# Nanobody variants against a Thorarchaeota gelsolin-like protein

Our target is a gelsolin-like domain-containing protein from Candidatus Thorarchaeota.

Here is its sequence: MVNALEMQDDGTSKSVCLNKNTLVSDRVFCVVDNEGKNVFLWLGKEAPVRKRFVGAQTASKLRDEQGTGFRVRSLDEGSEPPQFFNSLEHEEC

And here is our starting nanobody, numbered sequentially along the chain: QLQLVESGGGLVQAGGSMRLSCAASRNILFFKVGWHRQAPGKQRELVAKILFIFISYADSVKGRFTISRDNTKNTVYLQMNSLKVEDTAVYYCAAEDSSGRWAYWGQGTQVTVSS

The two are predicted to dock like this:
């Protein structure tokens, strides 16, 4: 399980422990993959537009803070690459 | 485990400034970290909190206190300006666990504001 940010309806976020079993279709998460230099923006297929918008802004700011070489990868539920699921297997929580 | 150590407290005259530091034992990028304070005979109160770019303040300190972080140093700061005698307290750094409870606490640092 890894530390991640979950986007909230009020435009803020909360810290969560995330693995593949805690992904929920009405939610949006940001995950930092240091090994691949990715900020993953995971979009649940039923996530409201506001969560998606705040998520995109948050992911961009996360990438900027991580520094050179990081990129944002926006992932739709059900189309995640294996690299995303591998990034969730670290023991951070 | 997350260990937190406060520093930077002391004696300051009213109207003065002081910066507190909270050094964490590990990366705090996704930890909600808060500064709390407890004045003699009073209940402990949340003063400021930060999670990444998301910041909030108690009304009593808005415009005077600024919370920030330096992720490369695993450190959260509280810049306190325009200090009042009423700001005299022990200041504690705390972080939430995954359940949203303030589970990790430092030992506190005394701030004394003299008139």
């Amino acid at each position: 399980m890894v530390n991640a940010l979950e986007m909230q309806d009020d435009g803020t976020s909360k810290s969560v422990c995330l693995n593949k079993n805690t992904l929920v279709s009405d939610r949006v998460f940001c995950v930092v993959d240091n090994e691949g230099k990715n900020v993953f923006l995971w979009l649940g297929k039923e996530a409201p537009v506001r969560k998606r918008f705040v998520g995109a802004q948050t992911a961009s700011k996360l990438r900027d803070e991580q520094g050179t070489g990081f990129r944002v990868r926006s992932l739709d539920e059900g189309s995640e690459p294996p690299q995303f699921f591998n990034s969730l297997e670290h023991e951070e929580c | 485990q997350l260990q937190l150590v406060e520093s930077g407290g002391g004696l300051v005259q009213a109207g003065g400034s002081m910066r507190l530091s909270c050094a964490a034992s590990r990366n705090i990028l996704f930890f909600k970290v808060g500064w709390h304070r407890q004045a003699p005979g009073k209940q402990r109160e949340l003063v400021a909190k930060i999670l990444f770019i998301f910041i909030s303040y108690a009304d009593s300190v808005k415009g005077r206190f600024t919370i920030s972080r330096d992720n490369t140093k695993n450190t959260v700061y509280l810049q306190m300006n325009s200090l009042k005698v009423e700001d005299t307290a022990v200041y504690y750094c705390a972080a939430e666990d995954s359940s949203g409870r303030w589970a990790y606490w430092g030992q506190g640092t005394q701030v004394t504001v003299s008139s």

Every structure and every effect on binding you will meet comes from a prediction model, and none has been measured in a laboratory.

## Variant 1

We begin with two substitutions in the binder: Lys32 to Val in CDR1 and Phe54 to Gln in CDR2. The lysine has no lasting contact, while the phenylalanine rests against target Thr12, Ser13 and Thr58. If both are made, binding is predicted to be better, so this becomes the baseline, the design we build on until another beats it.

Val32 has no lasting contact either. Gln54 gives up Thr58 but hydrogen bonds to the side chain and backbone of Ser13. A polar group plausibly suits that strand, though we cannot divide the credit between the substitutions.

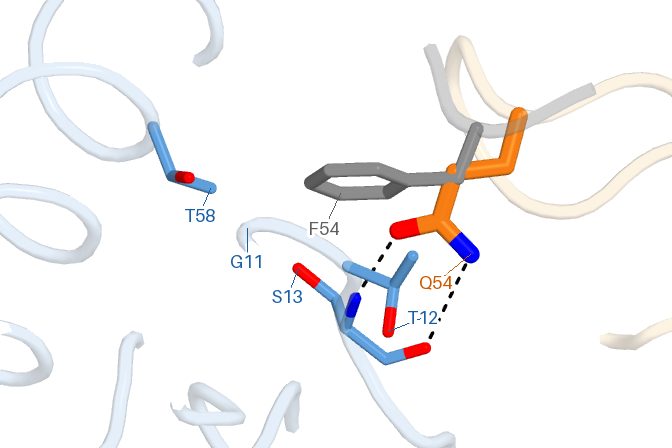
Binder Phe54 to Gln, with the old side chain gray, the new one orange, and target Thr12, Ser13 and Thr58 blue. Here and below, any dashes link polar atoms that lie close in one sampled model; the text goes by what most predictions agree on, which may be fewer bonds.

## Variant 2

Now take Leu29 to Phe in CDR1, where the leucine leans on Leu62 in a target helix. The model suggests that this leaves affinity far lower than before.

The ring still meets Leu62 and also reaches target Glu65, as binder Phe52 now does. Those contacts don't explain the loss; perhaps the ring is too bulky here.

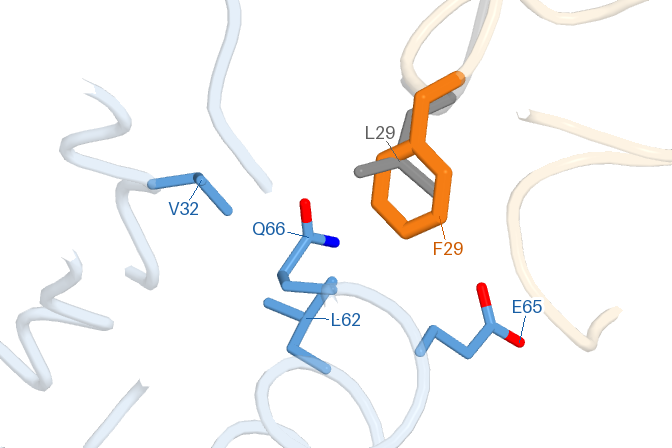
Binder Leu29 to Phe, beside target Leu62, Glu65 and Gln66.

## Variant 3

Next is Phe52 to His in CDR2. This phenylalanine sits among target Leu5, Thr58, Lys61 and Leu62, bridging a strand and a helix. What the substitution does, basically, is sharply reduce predicted binding.

Histidine keeps both leucines and hydrogen bonds to target Glu65, but loses Thr58 and Lys61. The new bond probably cannot repay the lost hydrophobic packing.

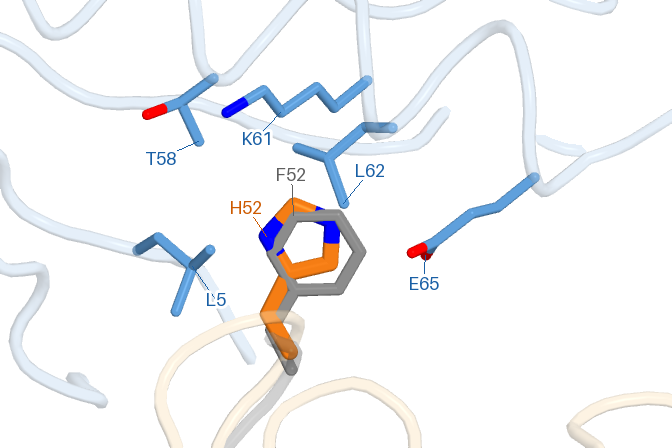
Binder Phe52 to His, among target Leu5, Thr58, Lys61, Leu62 and Glu65.

## Variant 4

Here we pair Phe31 to Ile in CDR1 with Leu51 to Pro in CDR2. Phe31 only grazes target Asn3, while Leu51 lies against target Leu5, Lys14 and Ser15. In this variant, the modelled interaction is greatly weakened.

No reliable binding arrangement emerges, so we have no new contacts to read. Proline restricts the backbone and might distort CDR2, but this pair alone cannot tell us which substitution is responsible.

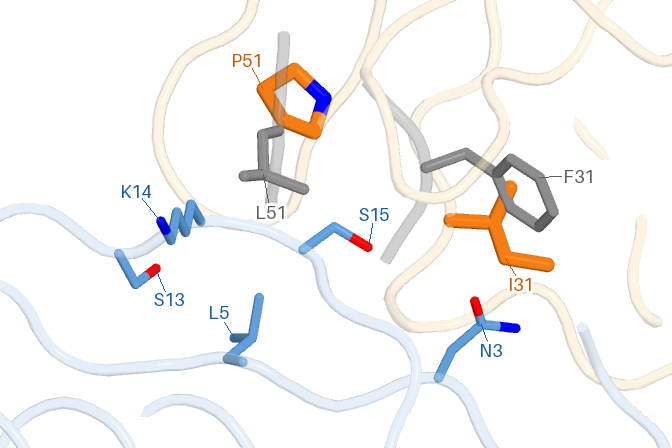
Binder Leu51 to Pro and Phe31 to Ile, with target Asn3, Leu5, Lys14 and Ser15.

## Variant 5

Consider binder Phe30 to Leu with Gln54 to Glu. Phe30, in CDR1, nestles among target Asn3, Ala4, Leu5, Val32 and Leu62, its backbone hydrogen bonded to Ser15. Gln54 holds target Thr12 and Ser13. If both substitutions are made, binding is expected to be comparable, and the baseline stays.

Leu30 loses only Val32 and Leu62, and Glu54 keeps the glutamine's hydrogen bonds. Binder Leu29 and Phe52 pick up target Glu65, and binder Ser98 meets target Cys17, which may offset the shorter reach.

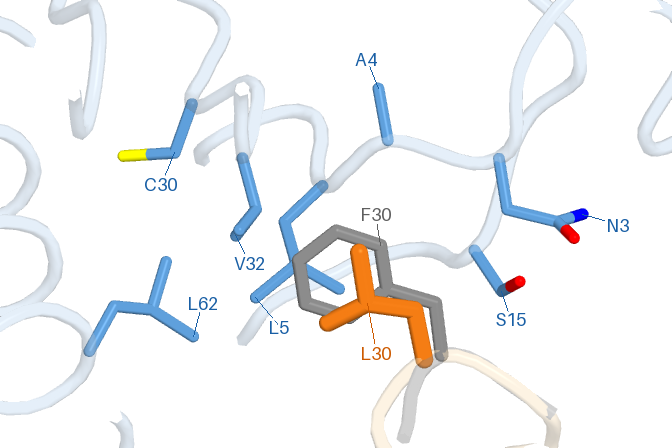
Binder Phe30 to Leu, among target Asn3, Ala4, Leu5, Val32 and Leu62.

## Variant 6

At the same positions, we try Phe30 to Tyr and Gln54 to Leu. The old residues sit by target Leu5 and Ser13, respectively. The model suggests that this pair leaves affinity much lower.

The binder cannot be placed with any confidence. Leucine's side chain cannot hydrogen bond, and tyrosine's hydroxyl may crowd the pocket, so either could be at fault.

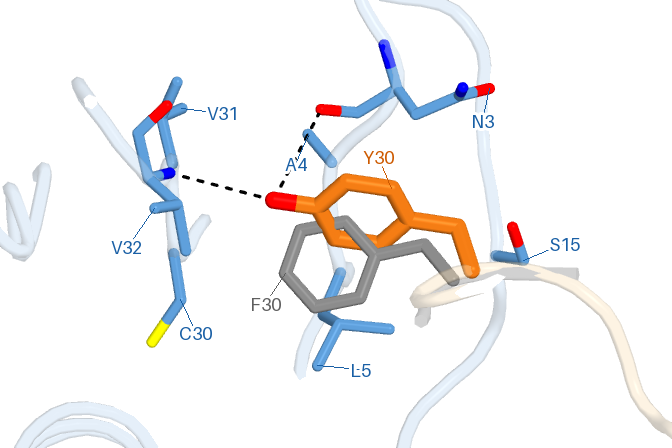
Binder Phe30 to Tyr, near target Asn3, Ala4, Leu5 and Val32.

## Variant 7

What about binder Phe31 to Ile alone? Remember, that ring just brushes target Asn3. What this does, basically, is boost predicted binding, and Ile31 joins the baseline.

Isoleucine touches target Asn3 and Ser15 only lightly, so contacts hardly explain the gain. But look back at variant 4: the proline is now the likely culprit there.

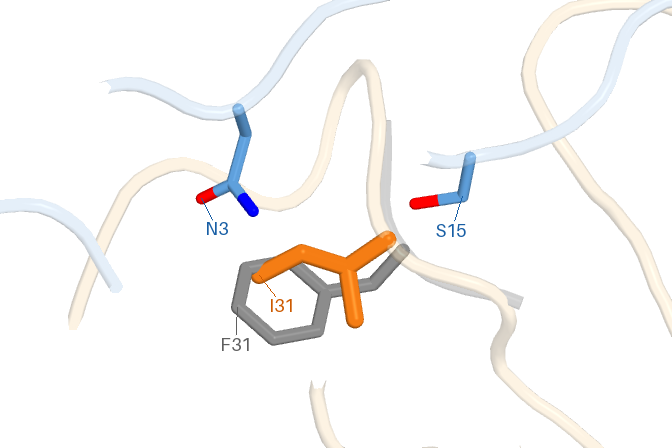
Binder Phe31 to Ile, beside target Asn3 and Ser15.

## Variant 8

Now comes binder Leu51 to Gln, replacing the side chain that covers target Leu5, Lys14 and Ser15. In this variant, the predicted interaction is severely weakened.

The model settles on no trustworthy complex. Since glutamine is similar in size but polar, we can infer that this patch of strands prefers a hydrophobic partner.

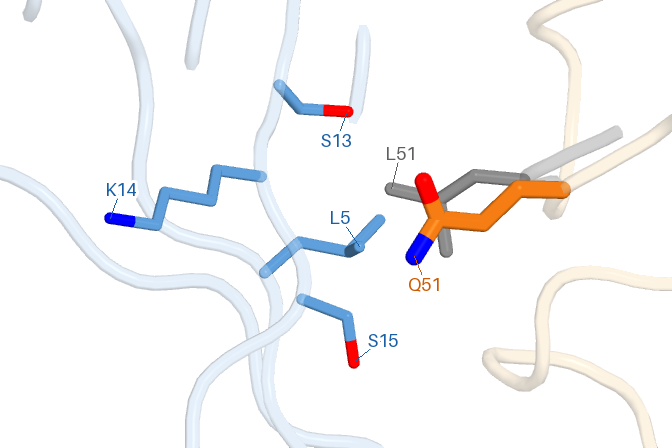
Binder Leu51 to Gln, with target Leu5, Lys14 and Ser15.

## Variant 9

Let's combine binder Phe30 to Tyr with Phe52 to Ile. Both old rings touch target Leu5 and Leu62, among other neighbours. If we make this pair, computed binding is far poorer.

Ile52 keeps the ring's partners. Tyr30 hydrogen bonds to the backbone of target Val32 but loses Leu62 and Ser15. Despite some gains elsewhere, binder Leu51 slips off target Lys14 and Ser15, and binder Arg26 loses its bond to target Glu92. The hydroxyl may be displacing the loops, though tyrosine is not isolated here.

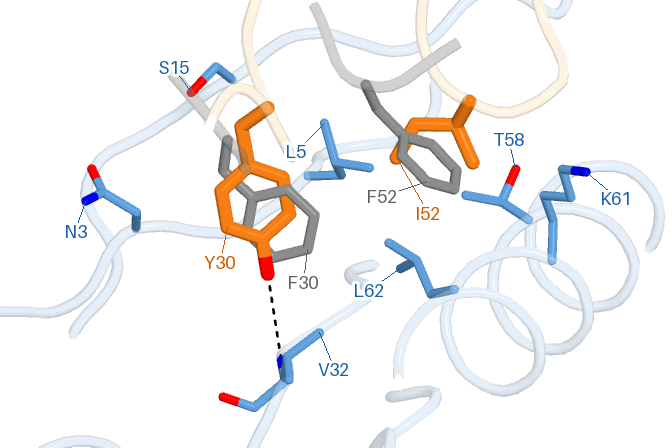
Binder Phe30 to Tyr and Phe52 to Ile, among target Leu5, Val32, Lys61 and Leu62.

## Variant 10

Next, binder Phe30 to Asn replaces the ring lying between target Leu5, Val32 and Leu62. The model suggests that this leaves affinity far below the baseline's.

The binder shifts. Asn30 hydrogen bonds with target Asn3, Val32 and Glu92, while binder Leu29 leaves target Leu62 and binder Leu51 leaves target Leu5. A hydrophobic residue at 30 seems to help seat both loops.

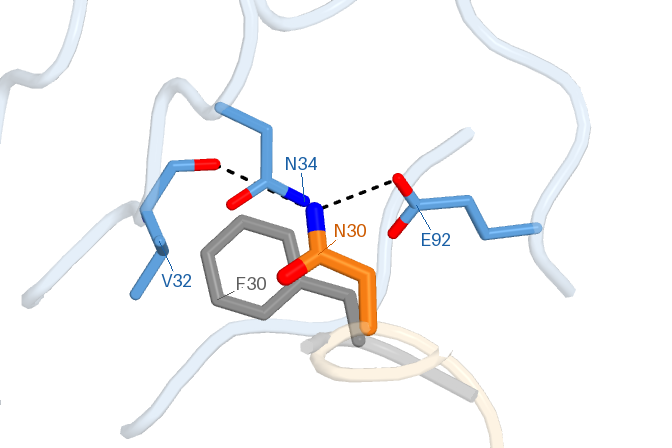
Binder Phe30 to Asn near target Val32, Asn34 and Glu92, with the old binder laid onto the new pose.

## Variant 11

Now try binder Phe30 to Trp with Phe52 to Leu, again changing the rings that share target Leu5 and Leu62. What this does, basically, is cut predicted binding drastically.

We get no dependable arrangement to inspect. Both newcomers are hydrophobic, so shape probably matters too: tryptophan may be too large, or leucine may fill its space poorly.

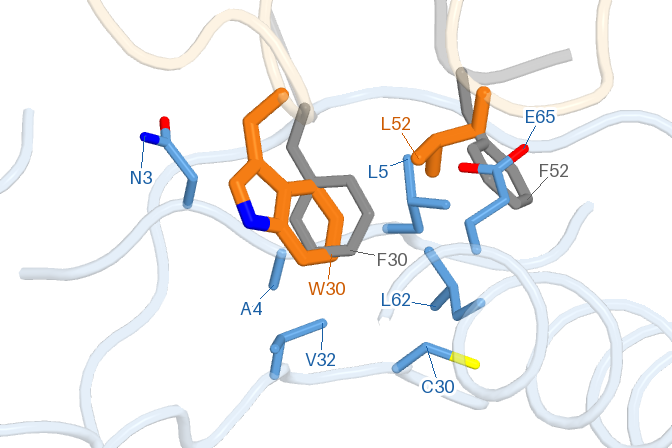
Binder Phe30 to Trp and Phe52 to Leu, with target Leu5, Val32, Leu62 and Glu65.

## Variant 12

Three CDR2 substitutions come together: Leu51 to Tyr, Phe52 to Asn and Gln54 to His. The old residues span target Leu5, the strand from Thr12 to Ser15, and the helix around Lys61. In this variant, the computed interaction is much weaker.

The binder moves. Tyr51 hydrogen bonds to target Asn34 and Gln66, Asn52 bonds to target Asn3 and Glu92, and His54 finds no stable partner. The salt bridge from framework Arg69 to target Glu65 also breaks. The new polar contacts appear to be a poor trade for the original fit.

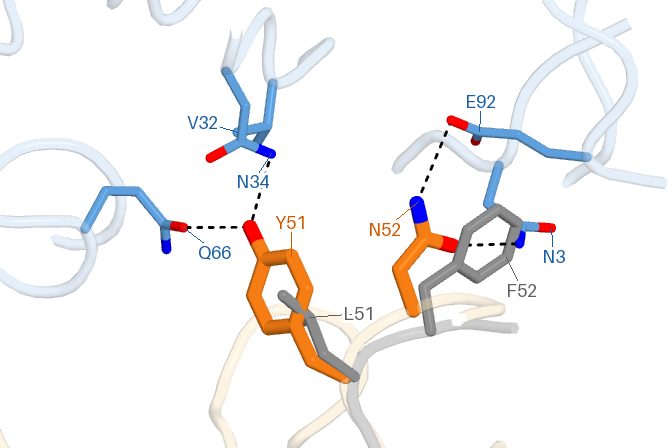
Binder Leu51 to Tyr and Phe52 to Asn near target Asn3, Asn34, Gln66 and Glu92, with the old binder laid onto the new pose.

## Variant 13

Here are binder Phe30 to Val and Leu51 to Tyr, whose old residues both contact target Leu5 and Ser15. If both are made, binding is expected to be much poorer.

Val30 no longer reaches target Ala4, Val32 or Leu62. Tyr51 hydrogen bonds to the target backbone at Ser13 and Ser15, while binder Gln54 loses its grip on that strand. Valine may underfill its pocket, tyrosine may displace Gln54, or both.

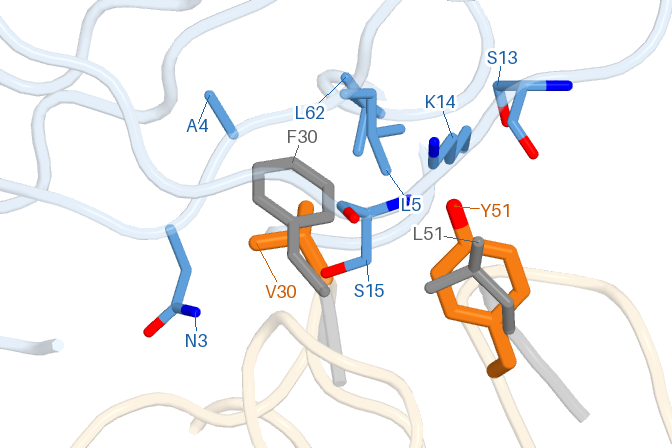
Binder Phe30 to Val and Leu51 to Tyr, with target Asn3, Leu5, Ser13 and Ser15.

## Variant 14

We return to the binder leucine beside target Leu62, with Leu29 to Asp. The model suggests that this leaves affinity far lower.

The packing is gone, and a negative charge now sits near target Glu65, which probably repels it. With phenylalanine also faring badly, a modest hydrophobic side chain looks best here.

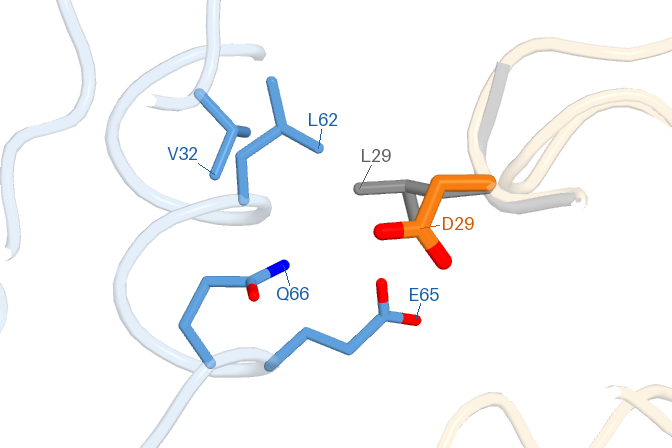
Binder Leu29 to Asp, beside target Leu62, Glu65 and Gln66.

## Variant 15

Now take binder Phe30 to Leu, Val32 to Pro and Glu96 to Gln. Phe30 occupies the pocket by target Leu5, binder Val32 skims target Ser15, and Glu96, in CDR3, has no regular partner. What these do, basically, is leave predicted binding about where it was, so none is carried forward.

Leu30 again holds target Asn3, Ala4, Leu5 and Ser15, and Pro32 settles against Ser15. Framework Asn71 gains a hydrogen bond to target Glu65, while binder Leu51 loses target Lys14. Gains and losses may simply cancel.

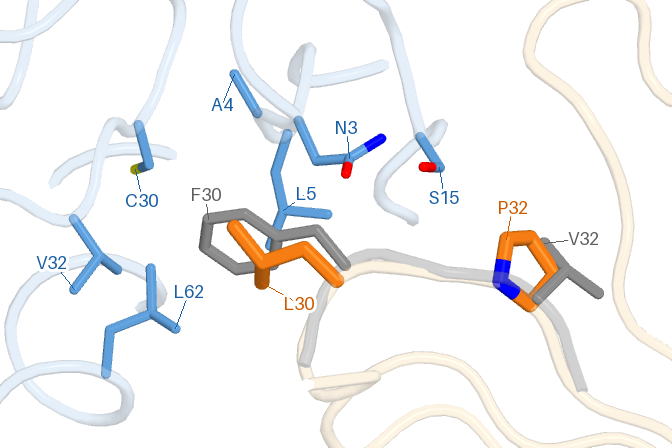
Binder Phe30 to Leu and Val32 to Pro, with target Asn3, Ala4, Leu5 and Ser15.

## Variant 16

Let's look at binder Gln54 to Leu alone. The glutamine lies against target Thr12 and Ser13, hydrogen bonding to the serine. In this variant, the modelled interaction is greatly weakened.

Leucine touches the same residues but makes no hydrogen bonds, good reason to think those bonds matter. That also fits glutamate being tolerated in variant 5.

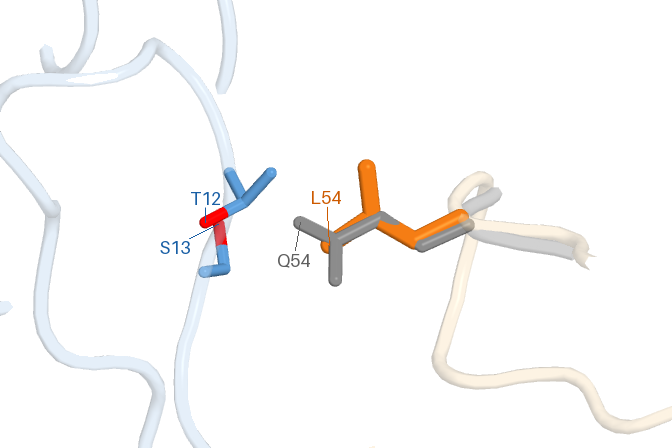
Binder Gln54 to Leu, beside target Thr12 and Ser13.

## Variant 17

Next is binder Ile31 to Gln, where the isoleucine lightly touches target Asn3 and Ser15. If we make it, binding is predicted to be poorer.

Glutamine finds no lasting contact, and binder Arg26 loses its hydrogen bond to the backbone of target Glu92. Perhaps isoleucine helps indirectly, by shaping CDR1.

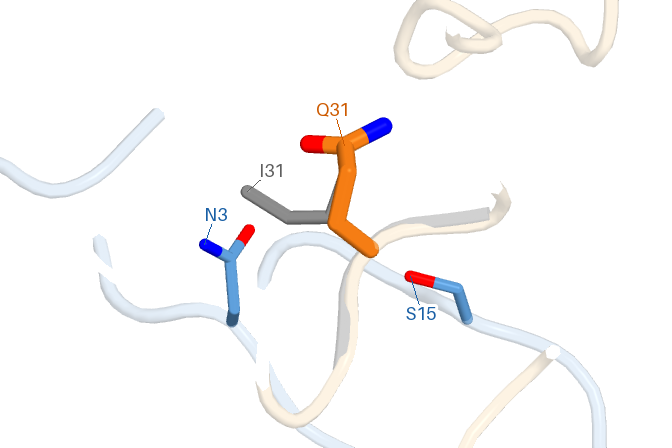
Binder Ile31 to Gln, near target Asn3 and Ser15.

## Variant 18

Staying at that position on the fringe of target Asn3 and Ser15, we try Ile31 to Tyr. The model suggests that this leaves affinity lower than before.

Yet tyrosine lies against Asn3 and hydrogen bonds to the backbone of target Glu92, so contacts don't account for the result. Isoleucine outperforms both rings and glutamine, possibly because a compact hydrophobic side chain suits the loop.

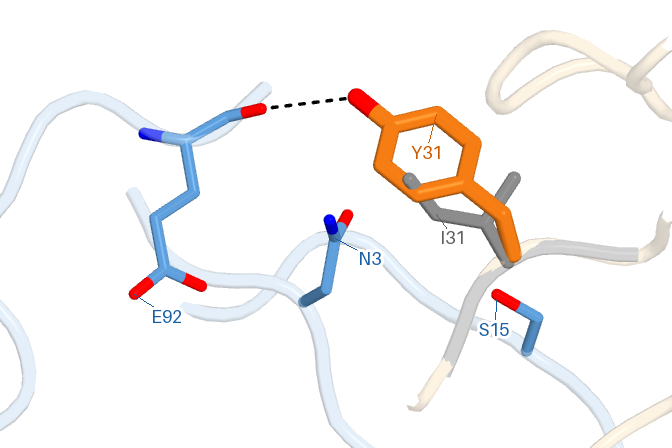
Binder Ile31 to Tyr, with target Asn3, Ser15 and Glu92.

## Variant 19

Now we change one residue in each CDR: Phe30 to Leu, Ile53 to Leu and Ser98 to Gly. Phe30 sits in the pocket by target Leu5, Ile53 rests on target Lys61, and Ser98 grazes target Cys17. What this trio does, basically, is boost predicted binding, giving us a new baseline.

Leu30 keeps target Asn3, Ala4, Leu5 and Ser15, Leu53 stays on Lys61, and Gly98 brushes Ser15 and Cys17. Binder Arg26 and Ile31 settle against target Glu92 and Asn3, respectively. Meanwhile binder Phe52 loses target Thr58, and Gln54 now bonds only to the backbone of target Ser13. CDR1 may be better seated, but no single substitution can claim the gain.

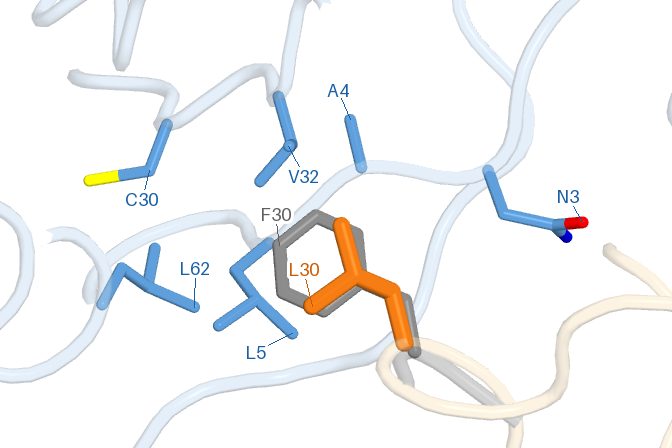
Binder Phe30 to Leu, among target Asn3, Ala4, Leu5, Val32 and Leu62.

## What this target wants

Variant 19 is our best design, with a confidently modelled interface and far better predicted binding than the start. It carries Phe30 to Leu, Phe31 to Ile, Lys32 to Val, Ile53 to Leu, Phe54 to Gln and Ser98 to Gly.

Here is its sequence: QLQLVESGGGLVQAGGSMRLSCAASRNILLIVVGWHRQAPGKQRELVAKILFLQISYADSVKGRFTISRDNTKNTVYLQMNSLKVEDTAVYYCAAEDGSGRWAYWGQGTQVTVSS

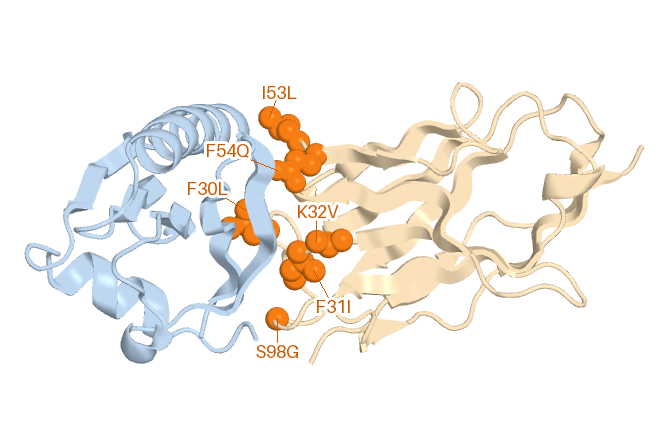
The whole final complex, with the target pale blue, the binder pale orange, and side chains that differ from the start as orange spheres.

So what should you take away? The predictions favor a hydrophobic centre, built from CDR1 and CDR2, over target Leu5 and the helix around Leu62. On the binder, that means leucine or phenylalanine at 30, leucine at 51 and phenylalanine at 52, supported by leucine at 29, isoleucine at 31, and leucine or isoleucine at 53.

Around that centre, they favor polar partners, especially a side chain such as glutamine at binder position 54 that can hydrogen bond to target Ser13. In the final model, binder Arg26 also holds target Asn3 and Glu92, and framework Arg69 and Asn71 hold target Glu65, although no variant tests those positions.

And they argue against a negative charge or a ring at binder position 29, polar replacements at 30, 51 or 52, and a purely hydrophobic side chain at 54. Treat tyrosine, tryptophan or valine at 30 and proline or tyrosine at 51 with suspicion too, remembering that we see them only alongside other substitutions.